Replacements in a nanobody modelled against ribosome-binding factor A

The target was ribosome-binding factor A from Ezakiella, possibly a single domain of it. Both chains are numbered sequentially, without an antibody numbering scheme.

Target sequence: MDRRRQERINAEIKKVIAGALRDMKDPNVSSLTSVTEVSITNDLSFCDVKFSILGNNKEKNKIIETLKNAEGYFKTKIAKSISIRQVPELRIMLDDSIEYADHINSILKTLNIKHNDDNPLDEIEDYSNGEKYQNDDDFGRE

Starting nanobody: QVQLVESGGGLVQAEGSLRLSCLVSGDVDMDALMGWYRQAPGKQREFVARIITERYIKYADSVRGRFTISKDNSKKTLYLQMGSLQPEDTAVYYCRLKTYRDYWGQGTQVTVSS

Predicted starting complex, target first:
């Protein structure tokens, strides 16, 4: 697949996912979340989808797990909206730019806002195991 | 509340055919990601077939050409037509529907005798 077609597909998927986000019933997800980057592989097997989420790290982790659980919903929207040879597996991830995170933290500290205890990263835990479904095997990569 | 109920399993001779049905109840869009999985005794559950829309169908290699997945949105039913059945196809067959949540049926037994 040439680069121009890949870029058009990326833009179309991004538009579809953005619309699907607005249609979700959970207002915390729809109002706090934006899709920032979409990158499909050349063979259409995988599509990386990055979301920017407003909130502290605990809130971000909850929302990203909700989005991962909604993969089927996003794939259905893609299948109904875009004519492509196959619907890719979605690799849903948080857009956690260090520059944005550092900038926001600096602004909050400058304003002397008691939002959180600084950033003790040892407080951030990913407990997402046990809730995941069989991603590759279940979505018929074949 | 979404529920999936499989039916159509049973005992069949090798080279025979069966048609499995999965009735979907509750408020759900039938244009969802749906599929069939199976689990033989002592084995992990394995993918059989899935459908997103009628343009996007996939099969496991072991059933390609013998099984056909389809759905009828007006009847809220997913189907699996199984032909040329072999003893290796003996398993509990599960219907799956995935949207915001992951829904599974309780399964229907298919037994293929020699």
């Amino acid at each position: 697949m040439d680069r121009r077609r890949q870029e058009r597909i990326n833009a179309e998927i991004k538009k579809v996912i953005a619309g699907a986000l607005r249609d979700m019933k959970d207002p915390n997800v729809s109002s706090l979340t934006s899709v920032t980057e979409v990158s499909i592989t050349n063979d259409l097997s995988f599509c990386d989808v990055k979301f920017s989420i407003l909130g502290n790290n605990k809130e971000k982790n909850k929302i990203i797990e909700t989005l991962k659980n909604a993969e089927g919903y996003f794939k259905t929207k893609i299948a109904k909206s875009i004519s492509i040879r196959q619907v890719p597996e979605l690799r849903i991830m948080l857009d956690d730019s260090i520059e944005y995170a550092d900038h926001i933290n600096s602004i909050l500290k400058t304003l002397n806002i008691k939002h959180n205890d600084d950033n003790p990263l040892d407080e951030i835990e990913d407990y997402s195991n046990g809730e995941k479904y069989q991603n590759d095997d279940d979505f018929g990569r074949e | 509340q979404v529920q999936l109920v499989e039916s159509g399993g049973g005992l069949v001779q090798a080279e025979g055919s069966l048609r499995l049905s999965c009735l979907v109840s509750g408020d759900v869009d039938m244009d969802a990601l749906m599929g069939w999985y199976r689990q033989a005794p002592g084995k992990q559950r394995e993918f059989v077939a899935r459908i997103i829309t009628e343009r996007y169908i996939k099969y496991a290699d072991s059933v390609r050409g013998r099984f056909t997945i389809s759905k009828d949105n007006s009847k809220k039913t997913l189907y699996l037509q199984m032909g040329s059945l072999q003893p290796e196809d003996t398993a509990v067959y599960y219907c799956r529907l995935k949207t915001y949540r992951d829904y599974w049926g309780q399964g229907t037994q298919v037994t293929v005798s020699s």

All structures and effects described here were computed, and none was confirmed by experiment.

1. The I52L mutant altered a CDR2 isoleucine that lay against the target's Thr76, Ala79 and Val87. Its predicted binding trailed that of the incumbent, the starting design, by a wide margin. No reliable bound arrangement emerged, so contacts could not be assigned to the leucine. Leucine is as large and hydrophobic as isoleucine but branches one carbon farther from the backbone, which suggested that this patch was sensitive to shape. Ile52 was retained.

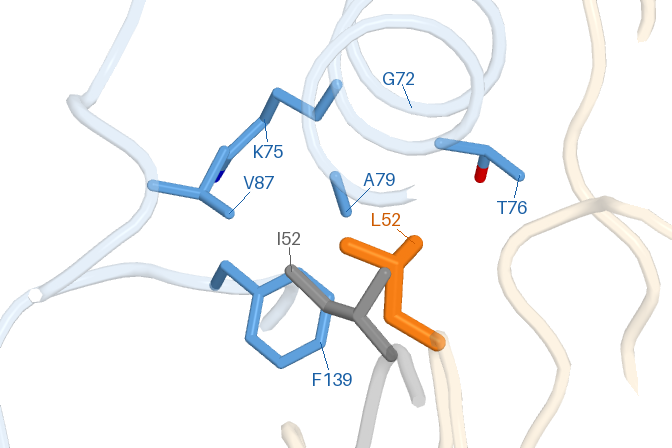
Close-up of I52L near target residues Thr76, Ala79 and Val87, with the old side chain in gray, the new one in orange and the target's residues in blue. Each close-up shows one of several predicted models, with close polar atoms joined by dashes; the text follows the consensus of the predictions, so the two can differ.

2. Y100F removed the hydroxyl from a CDR3 tyrosine that touched the target's Met24 and Tyr73. Versus the incumbent, the mutant was predicted to bind better. Phe100 kept both contacts and also reached the target's Ala70. Elsewhere, the binder's Thr53 met Ala79, and its Thr99 formed a main-chain hydrogen bond with Tyr73. In this background, the less polar ring may have let the loop settle more closely against the target helix. Y100F became the incumbent.

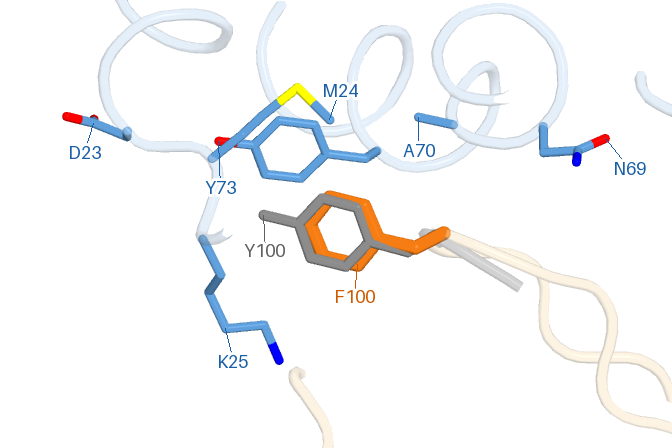
Y100F shown with target residues Met24, Ala70 and Tyr73.

3. A32K+R50N changed CDR1 and CDR2 together. Ala32 had only grazed the target's Thr76, while Arg50 had formed a salt bridge with Asp138 and lain near the like-charged Lys75. The mutant probably bound the target far worse, according to the prediction, and its placement was too uncertain to give contacts. A long, charged lysine may have fitted poorly beside the helix, and asparagine could not have reproduced the salt bridge, but the two effects were not separable. Neither replacement was kept.

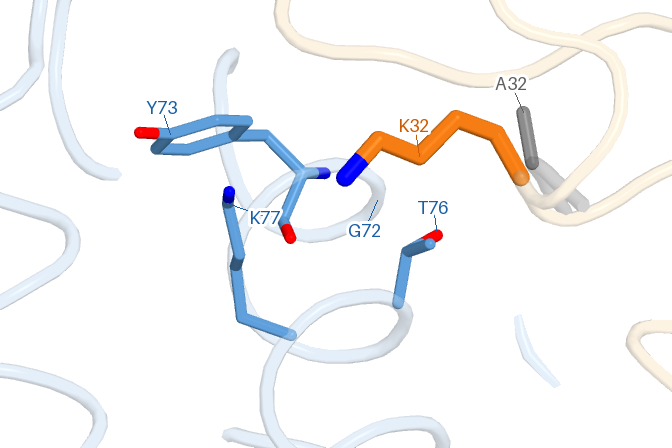
A32K, with the mutant laid onto the earlier design's pose, beside target residues Gly72, Tyr73, Thr76 and Lys77.

4. R50K+F100H replaced the arginine paired with the target's Asp138 and the phenylalanine resting on its Met24, Ala70 and Tyr73. With these replacements, the complex was expected to form much less readily. Again, no dependable binding geometry was found. Lysine preserves the charge of arginine but not its reach or hydrogen-bonding pattern, and histidine is more polar than phenylalanine, so either could have been responsible. Y100F remained the incumbent.

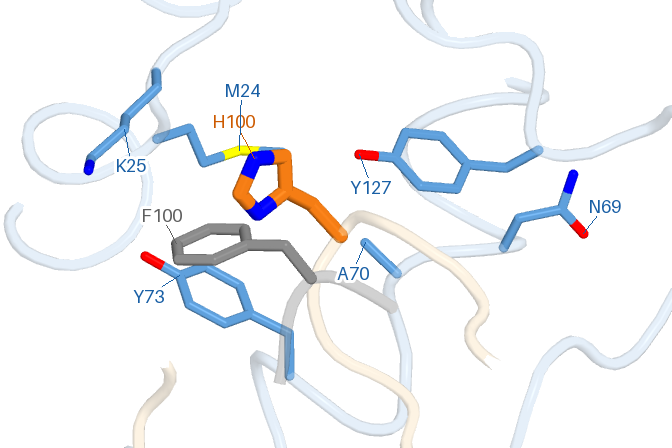
F100H among target residues Met24, Ala70 and Tyr73.

5. K98N shortened and neutralized a CDR3 lysine that formed a salt bridge with the target's Glu71 and touched Gly72. Modelled binding by the mutant surpassed that of the incumbent. Asn98 stayed against Gly72 and hydrogen-bonded to the backbone of the target's Asn69 and Gly72. The nanobody shifted, and its Thr53 left Ala79. Glycine leaves the main chain of a helix accessible, and a short amide bonding there was apparently worth more than a flexible ion pair. K98N was carried forward with Y100F.

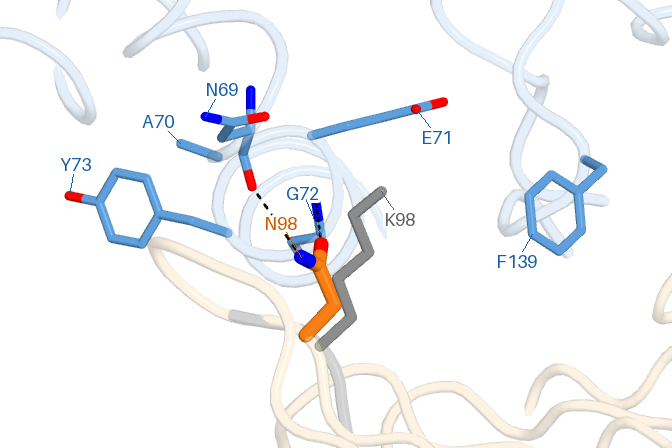
K98N beside target residues Asn69, Glu71 and Gly72.

6. T99D placed a negative charge in CDR3, where Thr99 was joined to the target's Tyr73 by a hydrogen bond between the two backbones. Versus the incumbent, the mutant was computed to bind about equally well. Asp99 made the same bond. Because that interaction used no side-chain atoms, the identity of the residue probably mattered little. The replacement was not adopted.

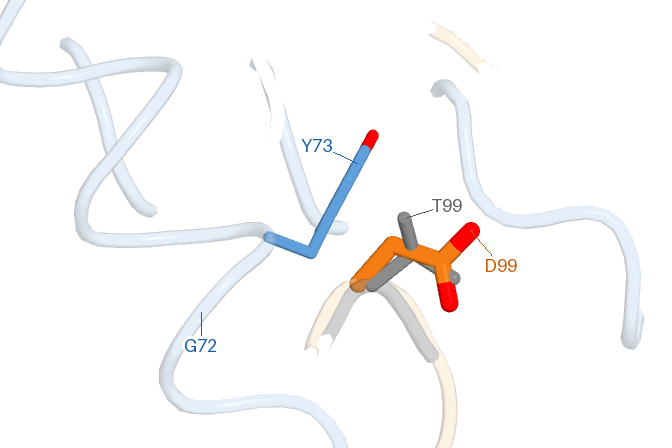
T99D next to target residues Gly72 and Tyr73.

7. R101G removed the side chain of a CDR3 arginine that made only glancing contact with the target's Asn69. The prediction was that the mutant probably bound worse. Gly101 still brushed Asn69, and the binder's Lys58 gained a hydrogen bond to the backbone of Glu142. These contacts did not explain the decline. One possibility was that glycine loosened the loop that presented the preceding residues to the target. Arg101 was retained.

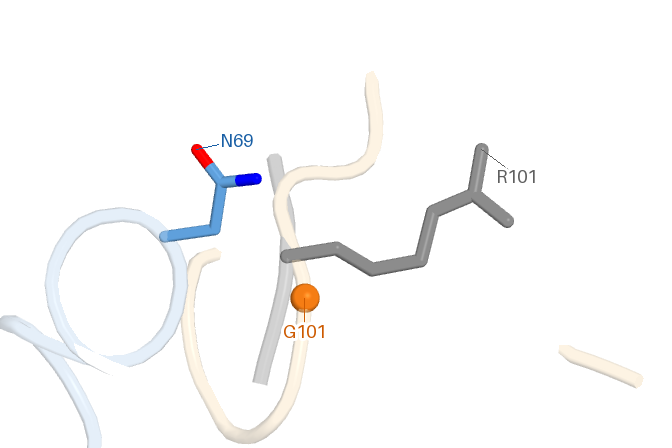
R101G with target residue Asn69.

8. T99V+F100L altered two adjacent CDR3 residues. Thr99 had supplied the backbone bond to the target's Tyr73, and Phe100 by then touched Met24 and Tyr73. With this pair, the complex was predicted to form more readily. Val99 preserved the bond and added side-chain contact with Tyr73, while Leu100 touched Tyr73 but not Met24. The binder's Arg96 gained a salt bridge with Glu71, and its Leu33 lost contact with Lys75. Two aliphatic side chains may have fitted well around the tyrosine, although neither could be credited individually. Both joined K98N in the new incumbent.

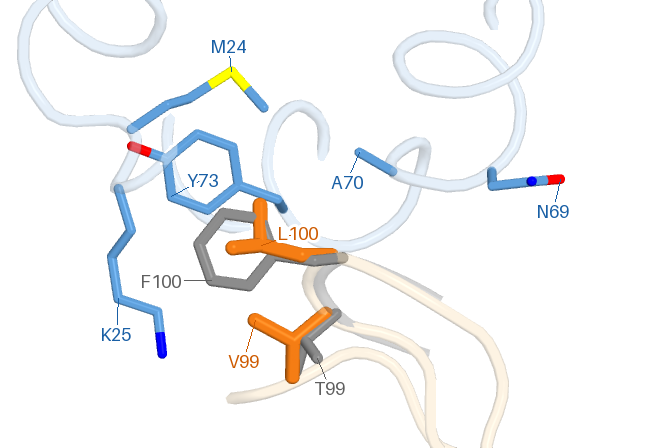
T99V+F100L near target residues Met24, Ala70 and Tyr73.

9. V99D substituted aspartate for the valine that engaged the target's Tyr73 through both backbone and side chain. Predicted binding by the mutant resembled that of the incumbent. The backbone bond survived, whereas the side-chain contact and the salt bridge from the binder's Arg96 to Glu71 disappeared. Neither lost interaction therefore seemed essential, and, as with T99D, position 99 appeared to act mainly through its main chain. Val99 stayed in place.

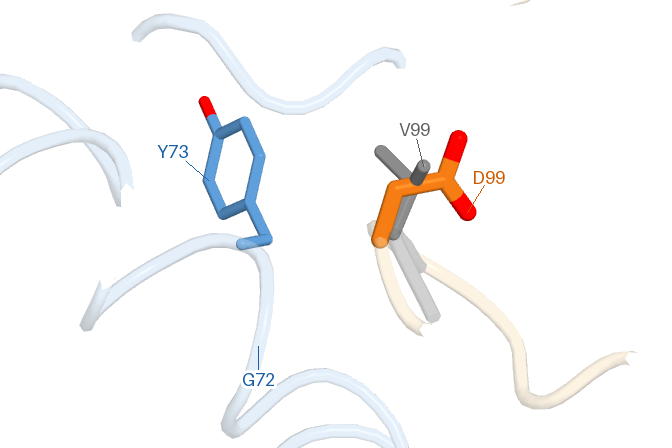
V99D beside target residues Gly72 and Tyr73.

10. L100V+R101G reduced two CDR3 side chains, the leucine lying on the target's Tyr73 and the arginine skimming Asn69. Versus the incumbent, the mutant was expected to bind worse. Val100 touched Met24 and Tyr73, and Gly101 had no persistent partner. The nanobody moved, so that its Val99 lost both interactions with Tyr73 and its Arg96 parted from Glu71, while its Leu33 gained contact with Lys75 and a backbone hydrogen bond to Thr76. CDR3 had apparently slipped from its seat. Given the earlier result for R101G, the valine was not necessarily the cause. Both replacements were discarded.

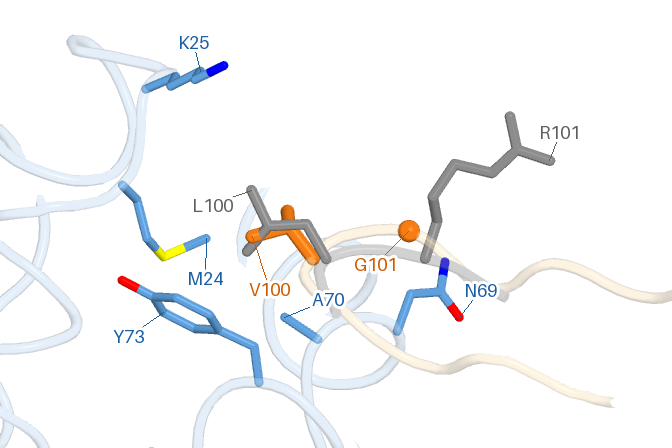
L100V+R101G with target residues Met24, Asn69 and Tyr73.

11. R101G was made alone in the incumbent carrying Val99 and Leu100, where Arg101 lay at the edge of the target's Asn69. In the model, this mutant probably bound far worse. Gly101 remained marginally in contact with Asn69. The binder's Leu33 again engaged Lys75 and Thr76, but its Arg96 lost the salt bridge and its Val99 side chain left Tyr73. Those two losses had been tolerated in V99D, so they were an incomplete explanation. Every mutant containing Gly101 had fared worse, consistent with an indirect role for the arginine in shaping CDR3, and it was again retained.

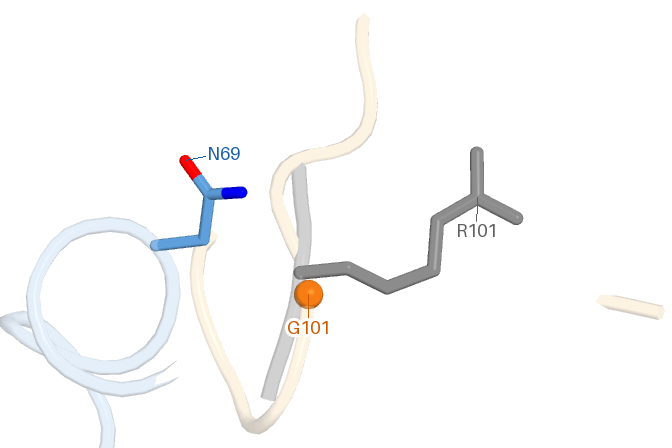
R101G alongside target residue Asn69.

12. N98T replaced the CDR3 asparagine that touched the target's Gly72 and hydrogen-bonded to the backbone of Asn69 and Gly72. With threonine there, the complex was computed to form much less readily. Thr98 still touched Gly72 but made neither bond, and the nanobody was displaced. The binder lost its Asp31–Lys80 and Arg96–Glu71 salt bridges and the contact of Leu33 with Gly72, while gaining a Leu33 backbone bond to Thr76 and a Thr53 contact with Ala79. A small polar residue was evidently insufficient, probably because the reach and geometry of the amide were needed. Asn98 was kept.

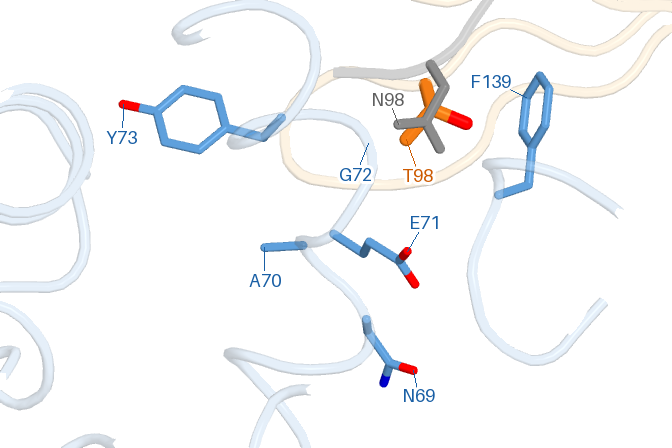
N98T near target residues Asn69, Glu71 and Gly72.

13. D31N neutralized a CDR1 aspartate that lay against the target's Lys80 and formed a salt bridge with it. Modelled binding by the mutant was comparable to that of the incumbent. Asn31 made only faint contact with Thr76 and Lys80. The ion pair thus seemed to contribute little, perhaps because the binder's Asp29 also paired with Lys80 in the incumbent. The replacement was not carried forward.

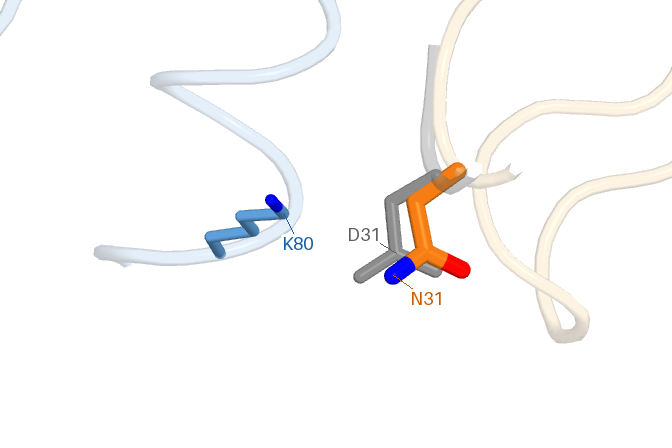
D31N with target residue Lys80.

14. A32V enlarged the CDR1 alanine that scarcely reached the target's Thr76. Versus the incumbent, the mutant was predicted to bind about as well. Val32 remained similarly peripheral, while the binder's Thr53 gained contact with Lys80 and its Ile52 lost contact with Thr76. The position appeared to accommodate a little more nonpolar bulk without profiting from it. Ala32 was retained.

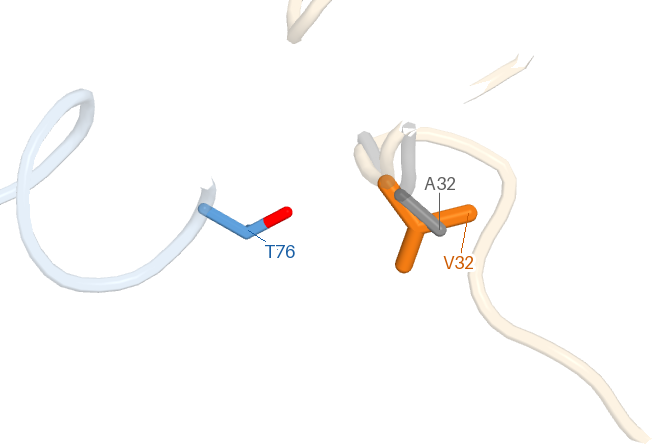
A32V beside target residue Thr76.

15. L100Y restored the original tyrosine in place of the CDR3 leucine resting on the target's Tyr73. By prediction, the mutant probably bound about equally well. Tyr100 touched both Met24 and Tyr73, but the extra contact brought no clear benefit. The earlier advantage of removing the hydroxyl therefore seemed to depend on the surrounding loop, and leucine alone was unlikely to explain the gain from T99V+F100L. The incumbent was unchanged.

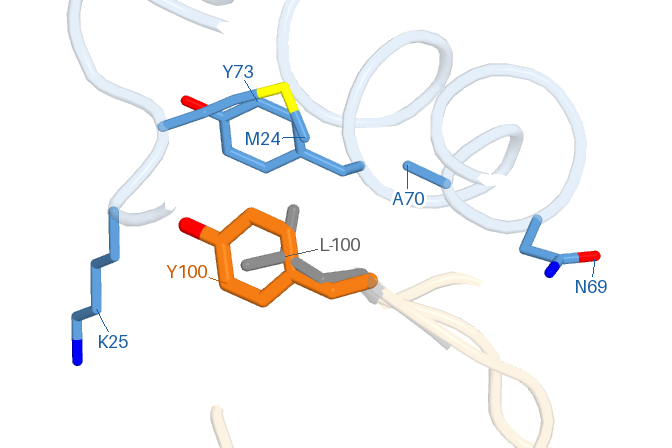
L100Y among target residues Met24, Ala70 and Tyr73.

The best design overall carried K98N+T99V+Y100L relative to the start. It was predicted to bind far better than the starting nanobody, with a confidently modelled interface.

Final sequence: QVQLVESGGGLVQAEGSLRLSCLVSGDVDMDALMGWYRQAPGKQREFVARIITERYIKYADSVRGRFTISKDNSKKTLYLQMGSLQPEDTAVYYCRLNVLRDYWGQGTQVTVSS

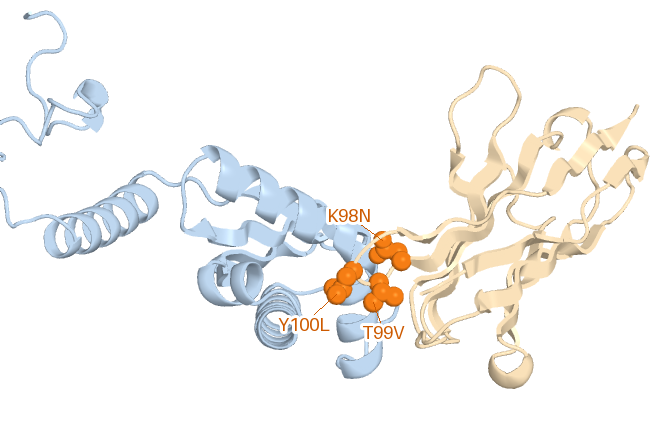
The whole final complex, with the target in pale blue, the binder in pale orange and the side chains that differ from the start as orange spheres.

The predictions favored a binder that gripped the target's helical surface from Asn69 to Lys80 and the loop that followed it. In CDR3, the clearest preference was for asparagine at 98, bonding to the backbone of Asn69 and Gly72. Position 99 supplied a main-chain bond to Tyr73 and accepted threonine, valine or aspartate. Position 100 suited a sizeable hydrophobic or aromatic side chain against Tyr73. In CDR2, isoleucine was favored at 52, against Lys75, Thr76 and Val87. The binder's Tyr56 touched Ala79, Gln86 and Val87 and bonded to the backbone of Ile84, but was never varied. Its Leu33 contact with Gly72 and Lys58 salt bridge with Glu89 were likewise untested, while the salt bridges from its Asp31 and Arg96 each appeared dispensable.

The predictions argued against leucine at 52, threonine or lysine at 98, and glycine at 101. They also disfavored both double mutants that replaced Arg50, although that position was never changed alone. Overall, they favored close fit and hydrogen bonds to the target's backbone over individual charge pairs.